# Reading a minibinder interface on a plant rhodanese domain

A tryptophan on a surface loop is the landmark of this binding site, which also takes in a strand, a largely nonpolar helix and neighboring loops. The target is the rhodanese domain of thiosulfate/3-mercaptopyruvate sulfurtransferase 2 from Arabidopsis thaliana.

Target sequence: EDKTYQHIDARSKARFDGIAPEPWKGLPSGHIPGSKCVPFPLMFDSSQTLLPAEELKKQFEQEDISLDSPIAASCGTGVTACILALGLYRLGKTNVAIYDGSWTEWATAPNLPIV

Starting minibinder, 73 residues: QLRYIPMSAESFLDTAIERAKRKIEKFRGLGEKEYAKEAIKGYRLFKNIKDRYGEKNFVHNVSVDSKIFKEYQ

This is the structural model for those sequences.
Amino acid sequence: EDKTYQHIDARSKARFDGIAPEPWKGLPSGHIPGSKCVPFPLMFDSSQTLLPAEELKKQFEQEDISLDSPIAASCGTGVTACILALGLYRLGKTNVAIYDGSWTEWATAPNLPIV
Amino acid sequence: QLRYIPMSAESFLDTAIERAKRKIEKFRGLGEKEYAKEAIKGYRLFKNIKDRYGEKNFVHNVSVDSKIFKEYQ
């Protein structure tokens, strides 16, 4: 049986909600069904320093993300999702995966649902 | 079917940097300049972290170049 991941999305809320277009002209807007939006800039304070663990934990808890269950991160291309993995590593979570294709793959795949 | 890449703390920055380089090449090849720019920003971010903190210390106190951060948003 396949493992079940909690999907988190590092893109901006506007792109996640389908309000702002993706930079790829013509790519559908929205997000993966069931995913939660944690824009990667939320991992840093106003001085661009990674937040303390206590504050990082709040960012994930606000979206009801369990640190005790598997997490997969995505974004547009799979690159900035690694910033969410960095924040989770500061919290002591060692088993974070990246959905390699991210939104550009999901949104162009036939028969995959979009919210 | 979907490809999931595990990110280990031991090689985290090298993995992130290599993935960013591959995505730059991919999206340049597709003519998708804006996604290539996003991947370039990610490459610069993780390269900057590695250069400042090394692989050993990256999970403690990380600061990023604000210009890179601003350009992404």

All structures and binding changes here are a model's predictions, not laboratory observations. Each candidate is compared with the parent sequence, the best design so far, and its changes carry forward only if it ranks higher. Changes always refer to the binder.

## The strand and the nonpolar patches

The first candidate combines R3K, A20E and L45A. Binder R3, just before the strand, makes a backbone hydrogen bond with target D100. In the helices, A20 grazes target V79 and L45 rests on target I83. My guess, following the model, is that this set greatly weakens binding. No reliable bound structure emerges. A charge beside valine and a shortened leucine could both be costly, but their effects cannot be separated.

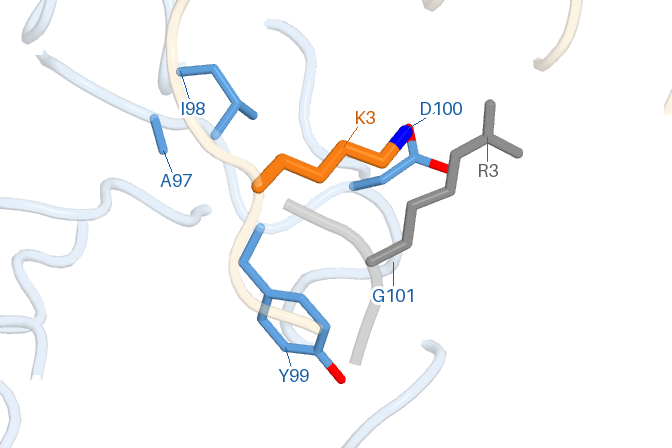
R3K, overlaid on the parent pose, with the old side chain gray, the new one orange and target residues A97 to G101 blue. In every panel, a dashed line is a polar contact in that particular model; the discussion ignores those that don't recur across predictions.

Next comes F12L in the first helix, where phenylalanine lies against target C82, A85 and L86. Predicted affinity for this variant stays about the same. Leucine keeps target A85 and L86 and trades C82 for Y89, suggesting that nonpolar bulk serves here without a ring.

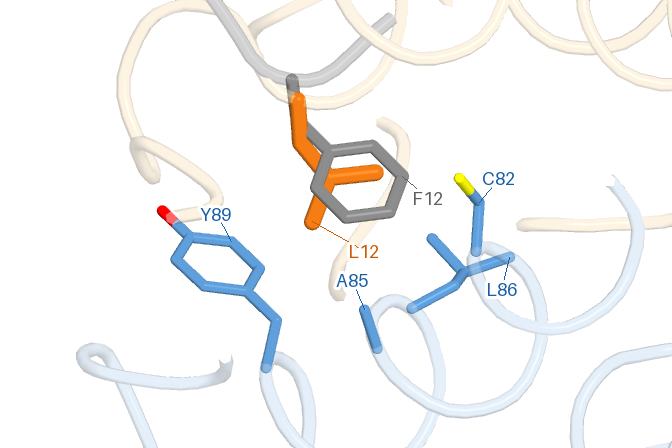
F12L beside target C82, A85, L86 and Y89.

Y4F, V64F and F69L arrive together. Strand residue Y4 sits among target Y5, H7, A72, A97 and Y99, hydrogen bonding to H7. Loop residue V64 contacts target F44 and Q48, as does third-helix F69, which also reaches target F40 and P41. In this mutant, modelled binding is diminished. F4 loses target Y5 and H7, L69 loses target F40 and P41, and F64 keeps valine's contacts. Either loss could be responsible.

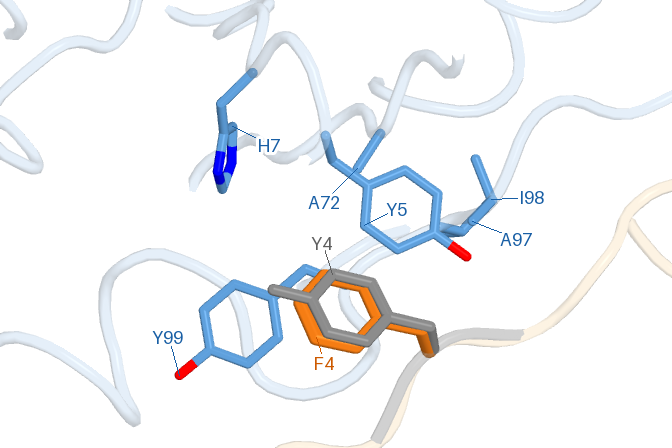
Y4F among target Y5, H7, A72, A97 and Y99.

M7Y alters the loop after the strand, where methionine touches target C82 and I98 and pairs its backbone with V96. Introducing it lowers predicted affinity. Tyrosine only brushes the target, the backbone pairing disappears, and binder Y4 loses its hydrogen bond to target H7. The rigid ring probably fits poorly where a flexible chain lay.

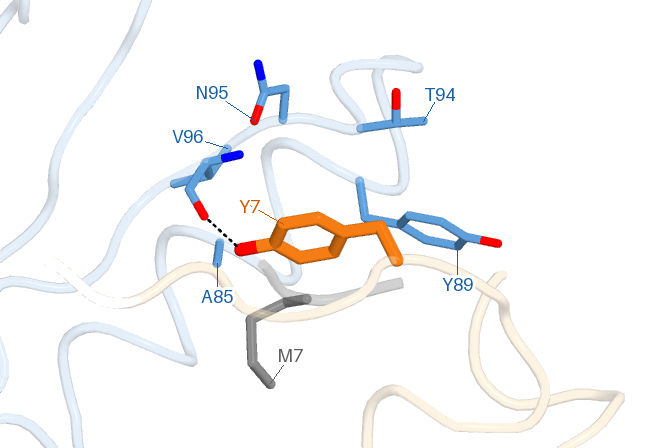
M7Y near target Y89, T94, N95 and V96, with the parent binder overlaid on the new pose.

P6M replaces a strand proline that skims target V96 and A97. By the calculation, the change appears neutral for binding. Methionine settles against target N95 and A97, and binder R3 gains a salt bridge to target D100. Added contacts evidently need not improve a design.

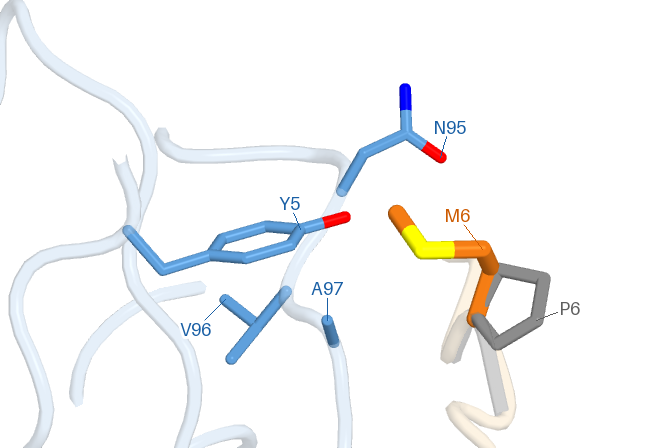
P6M beside target Y5, N95, V96 and A97.

## The strand and the flanking loops

L2D and E38D alter separate regions. Near the binder's N terminus, L2 touches target Y99 and W106, while second-helix E38 scarcely reaches target R15. Here is the model's call: binding is roughly flat. D2 has no stable partner, but D38 meets target W24, the landmark tryptophan, and hydrogen bonds to target T77. Loss and gain may cancel, or both may be small.

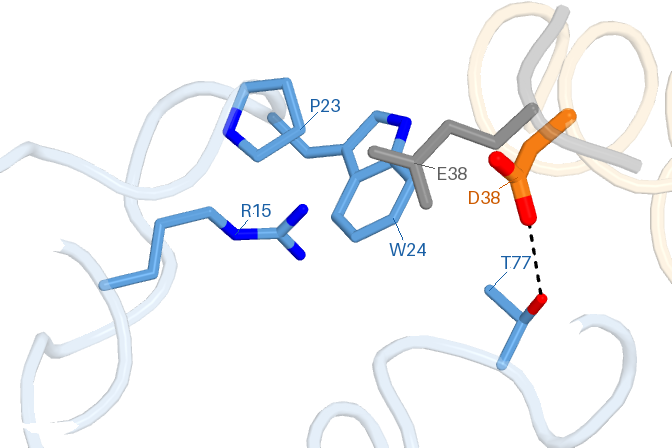
E38D near target R15, P23, W24 and T77.

Y4I exchanges the strand tyrosine, nestled against target H7, Y99 and their neighbors, for a branched aliphatic residue. The expectation from the model is that this weakens binding. Of those partners, isoleucine retains only target A97. It likely lacks the reach to span the patch, and it has no hydroxyl to offer the histidine.

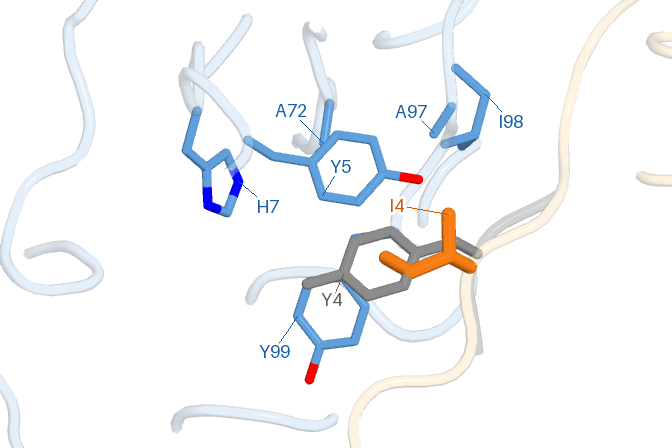
Y4I among target Y5, H7, A72, A97 and Y99.

N61Y and V62S lie in the loop after the second helix. N61 lightly touches target R90, and V62 pairs its backbone with target L50. Computed affinity for the pair holds about steady. Both new residues make backbone hydrogen bonds to target R90, while binder H60 loses its own and the pairing with target L50 goes. This loop seems able to exchange one attachment for another.

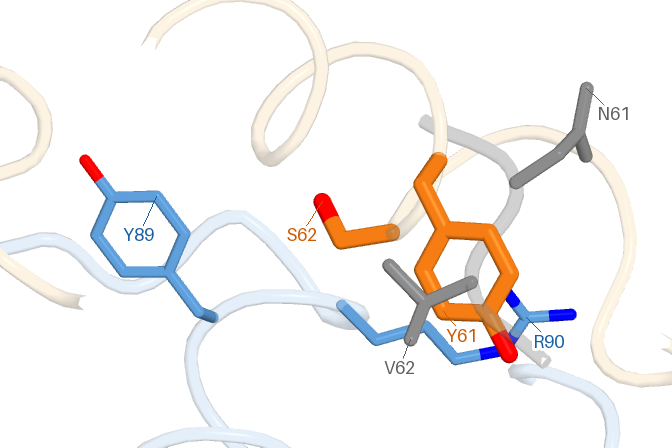
N61Y and V62S near target Y89 and R90, with the parent binder overlaid on the new pose.

Now consider Y4F, M7V and F12L. In the parent sequence, Y4 hydrogen bonds to target H7, M7 touches target C82 and I98, and F12 covers target C82, A85 and L86. For this mutant, predicted binding is reduced. F4 loses target H7, while V7 and L12 both leave target C82 and meet Y89. Since F12L alone is tolerated, suspicion falls on binder positions 4 and 7, though this combination isolates neither.

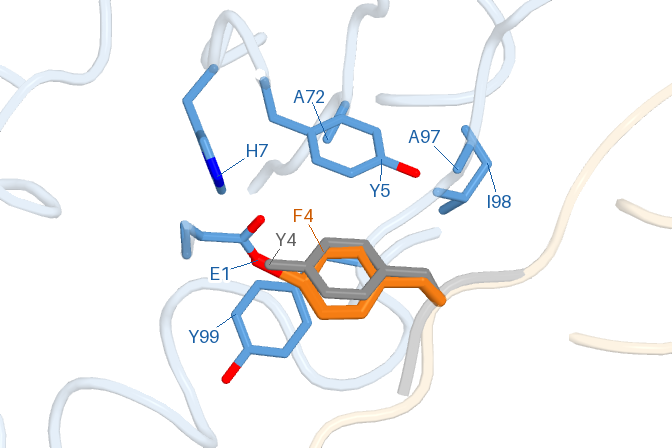
Y4F with target Y5, H7, A72, I98 and Y99.

## The helices and the loops they face

R19I changes a first-helix arginine that forms a salt bridge with target D100 and a hydrogen bond to the backbone of target G78. Putting isoleucine here raises computed affinity, and R19I joins the parent sequence. I19 lies against target I98, while binder R3 and R22 take up salt bridges with target D100. The likely benefit is added nonpolar packing while other arginines satisfy the charge.

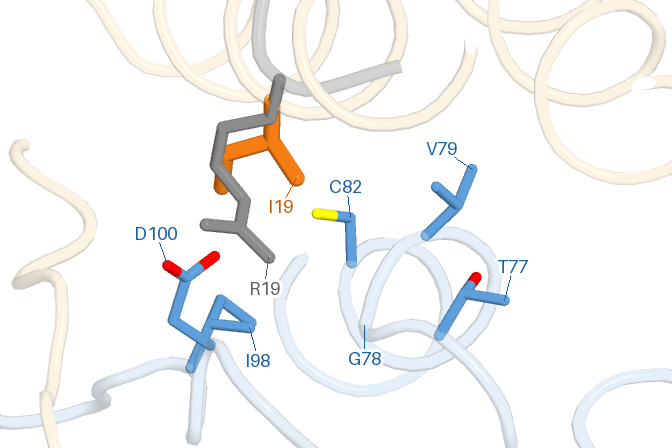
R19I beside target G78, V79, C82, I98 and D100.

The next candidate carries R3M, A9L and Y35W. R3 holds target D100 through backbone and side chain, and loop residue A9 touches target Y89. Second-helix Y35 hydrogen bonds to target E22 and contacts P23, W24, T77 and T104. In the prediction, the trio appears to compromise binding severely. W35 keeps only target W24 and T104. The backbone of M3 pairs with target I98 instead of D100, and binder Y4 loses target H7, whereas L9 keeps alanine's contacts. A slipped strand and a poorer fit at the tryptophan loop are both plausible causes.

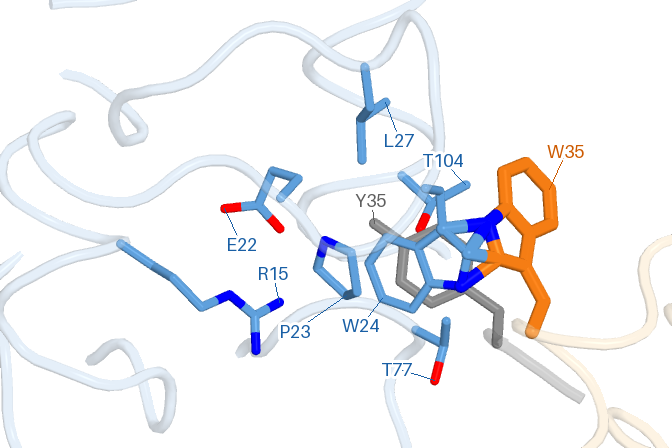
Y35W among target E22, P23, W24, T77 and T104.

F12Y, R22V and Y72N are tested together. F12 rests on target A85, L86 and Y89, first-helix R22 pairs with target D100, and third-helix Y72 touches target F40 and T80. The computed verdict: binding is about level. Y12 adds a hydrogen bond to the backbone of target C82, while V22 and N72 make no lasting contact. The new bond may offset the losses, or the lost contacts may matter little.

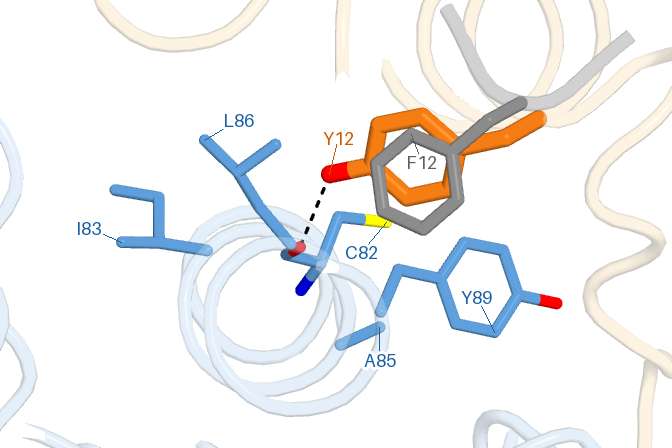
F12Y against target C82, I83, A85, L86 and Y89.

## Along and around the target's nonpolar helix

L2P, F46Y and V59P follow. L2 touches target Y99 and W106, second-helix F46 lies on target C82 and I83, and loop residue V59 contacts target Y89 and R90. My reading of the model is that these changes strengthen binding, and all are carried forward. Y46 keeps its packing and adds hydrogen bonds to the target backbone at V79 and I83. P2 retains only target Y99, and P59 has no persistent contact. The hydroxyl may help, or the prolines may stiffen their loops, but no single change can take the credit.

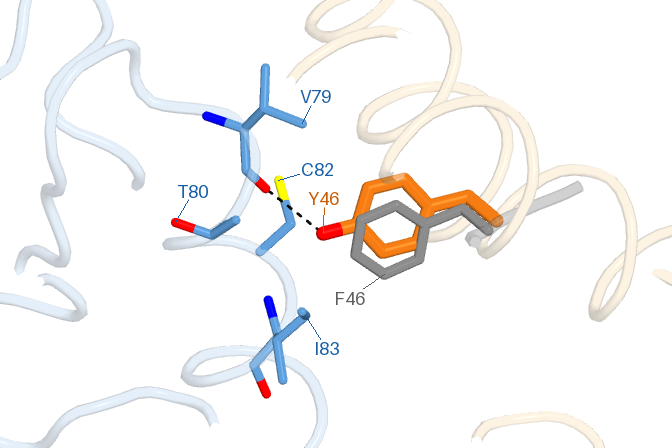
F46Y beside target V79, T80, C82 and I83.

Y46F removes that hydroxyl, accompanied by R3H, at the arginine paired with target D100, and K70R, at a third-helix position with no stable target partner. Predicted affinity is essentially unchanged. F46 keeps its packing without the hydrogen bonds, H3 keeps the backbone pairing without the salt bridge, and R70 stays unengaged. Unless the changes compensate for one another, neither the hydroxyl nor this salt bridge seems essential.

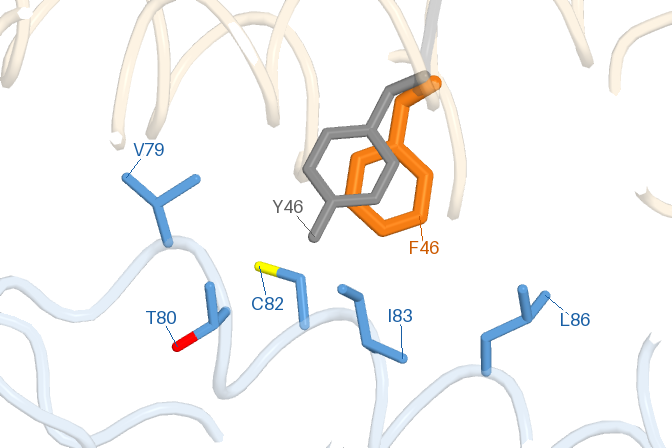
Y46F with target V79, T80, C82, I83 and L86.

A9R and K41F alter the loop alanine touching target Y89 and a second-helix lysine with no regular target contact. In this mutant, modelled binding is enhanced, and both changes enter the parent sequence. R9 adds a hydrogen bond to target Y89. F41 reaches target F40 and T80, as binder L45 gains target F44 and binder Y72 loses target F40. Either the polar bond or the new aromatic packing could explain the gain.

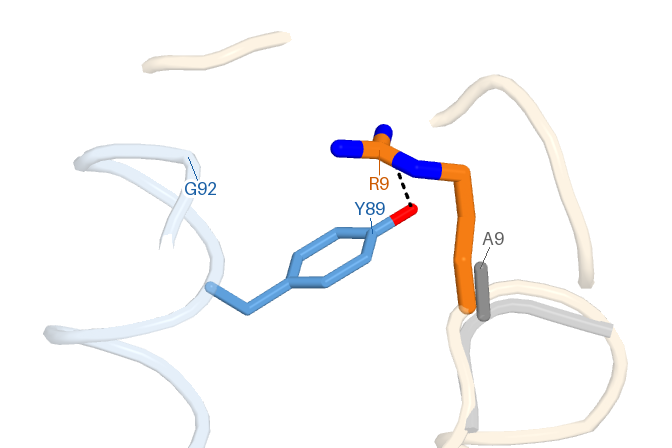
A9R near target Y89 and G92.

R9A alone removes the arginine that touches and hydrogen bonds to target Y89. Restoring alanine leaves expected affinity about where it was, so the parent sequence keeps R9. A9 still touches target Y89 without that bond. This points to K41F as the source of the preceding gain, probably because its ring covers nonpolar surface that lysine left unused.

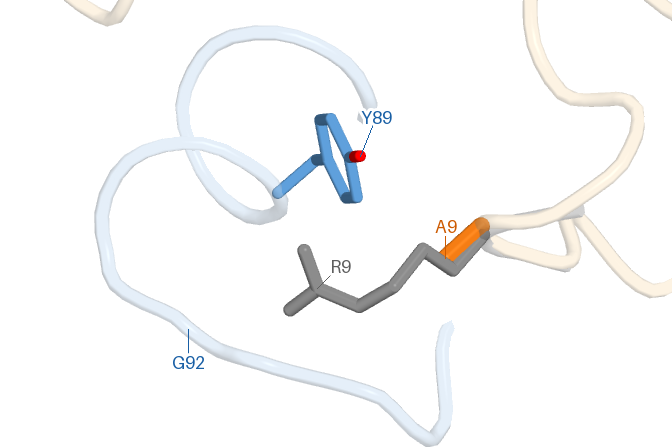
R9A near target Y89 and G92.

P2L comes with F27Y. P2 touches target Y99, and first-helix F27 lies against target W24, T77 and T104. According to the model, the pair appears neutral for binding and is not retained. L2 regains target W106, and Y27 keeps the ring's contacts while hydrogen bonding to target T104. The contacts do not explain why these additions bring no benefit.

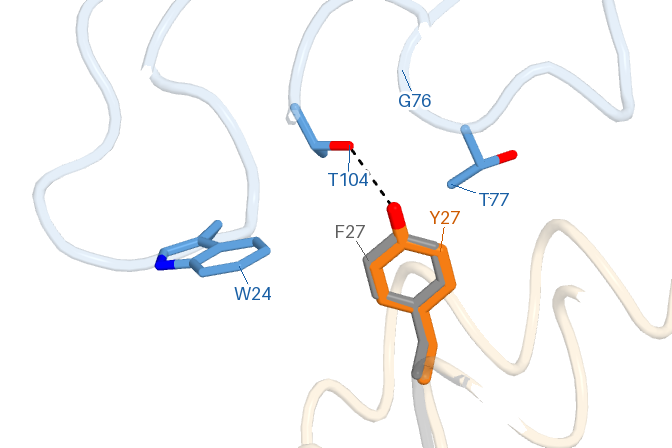
F27Y beside target W24, G76, T77 and T104.

## The whole interface

The best design carries L2P, A9R, R19I, K41F, F46Y and V59P, and its predicted binding is far better than that of the starting design.

Final sequence: QPRYIPMSRESFLDTAIEIAKRKIEKFRGLGEKEYAKEAIFGYRLYKNIKDRYGEKNFPHNVSVDSKIFKEYQ

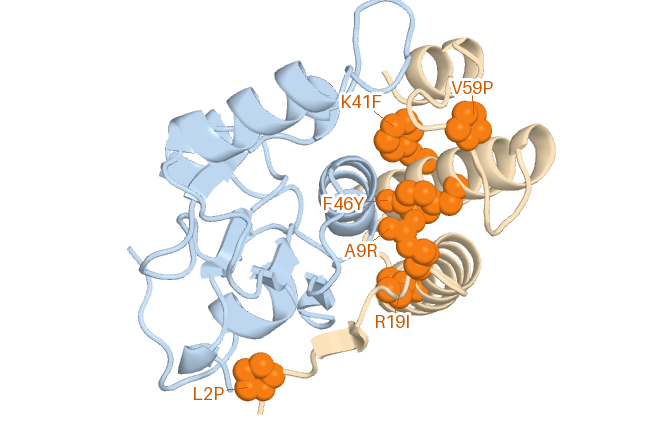
The final complex, with the target pale blue, the binder pale orange and side chains that differ from the start as orange spheres.

The predictions favor a binder whose residues 3, 5 and 7 pair their backbones with target D100, I98 and V96. Along that stretch, they prefer tyrosine at binder position 4, reaching target H7, and flexible methionine at position 7. Against the target's nonpolar helix and its surroundings, they favor hydrophobic side chains: isoleucine at binder position 19, phenylalanine at 41, phenylalanine or leucine at 12, and an aromatic ring at 46. The best design also keeps binder L45 on target I83, binder F27 and Y35 around target W24, and positive residues beside target D100, although their individual contributions are not isolated.

The predictions argue against isoleucine at binder position 4 and tyrosine at 7. On the less direct evidence of combined changes, they also discourage removing the Y4 hydroxyl, shifting the strand pairing, enlarging Y35, trimming L45 or placing a charge at binder position 20. Overall, they reward well-fitted nonpolar packing more clearly than extra hydrogen bonds.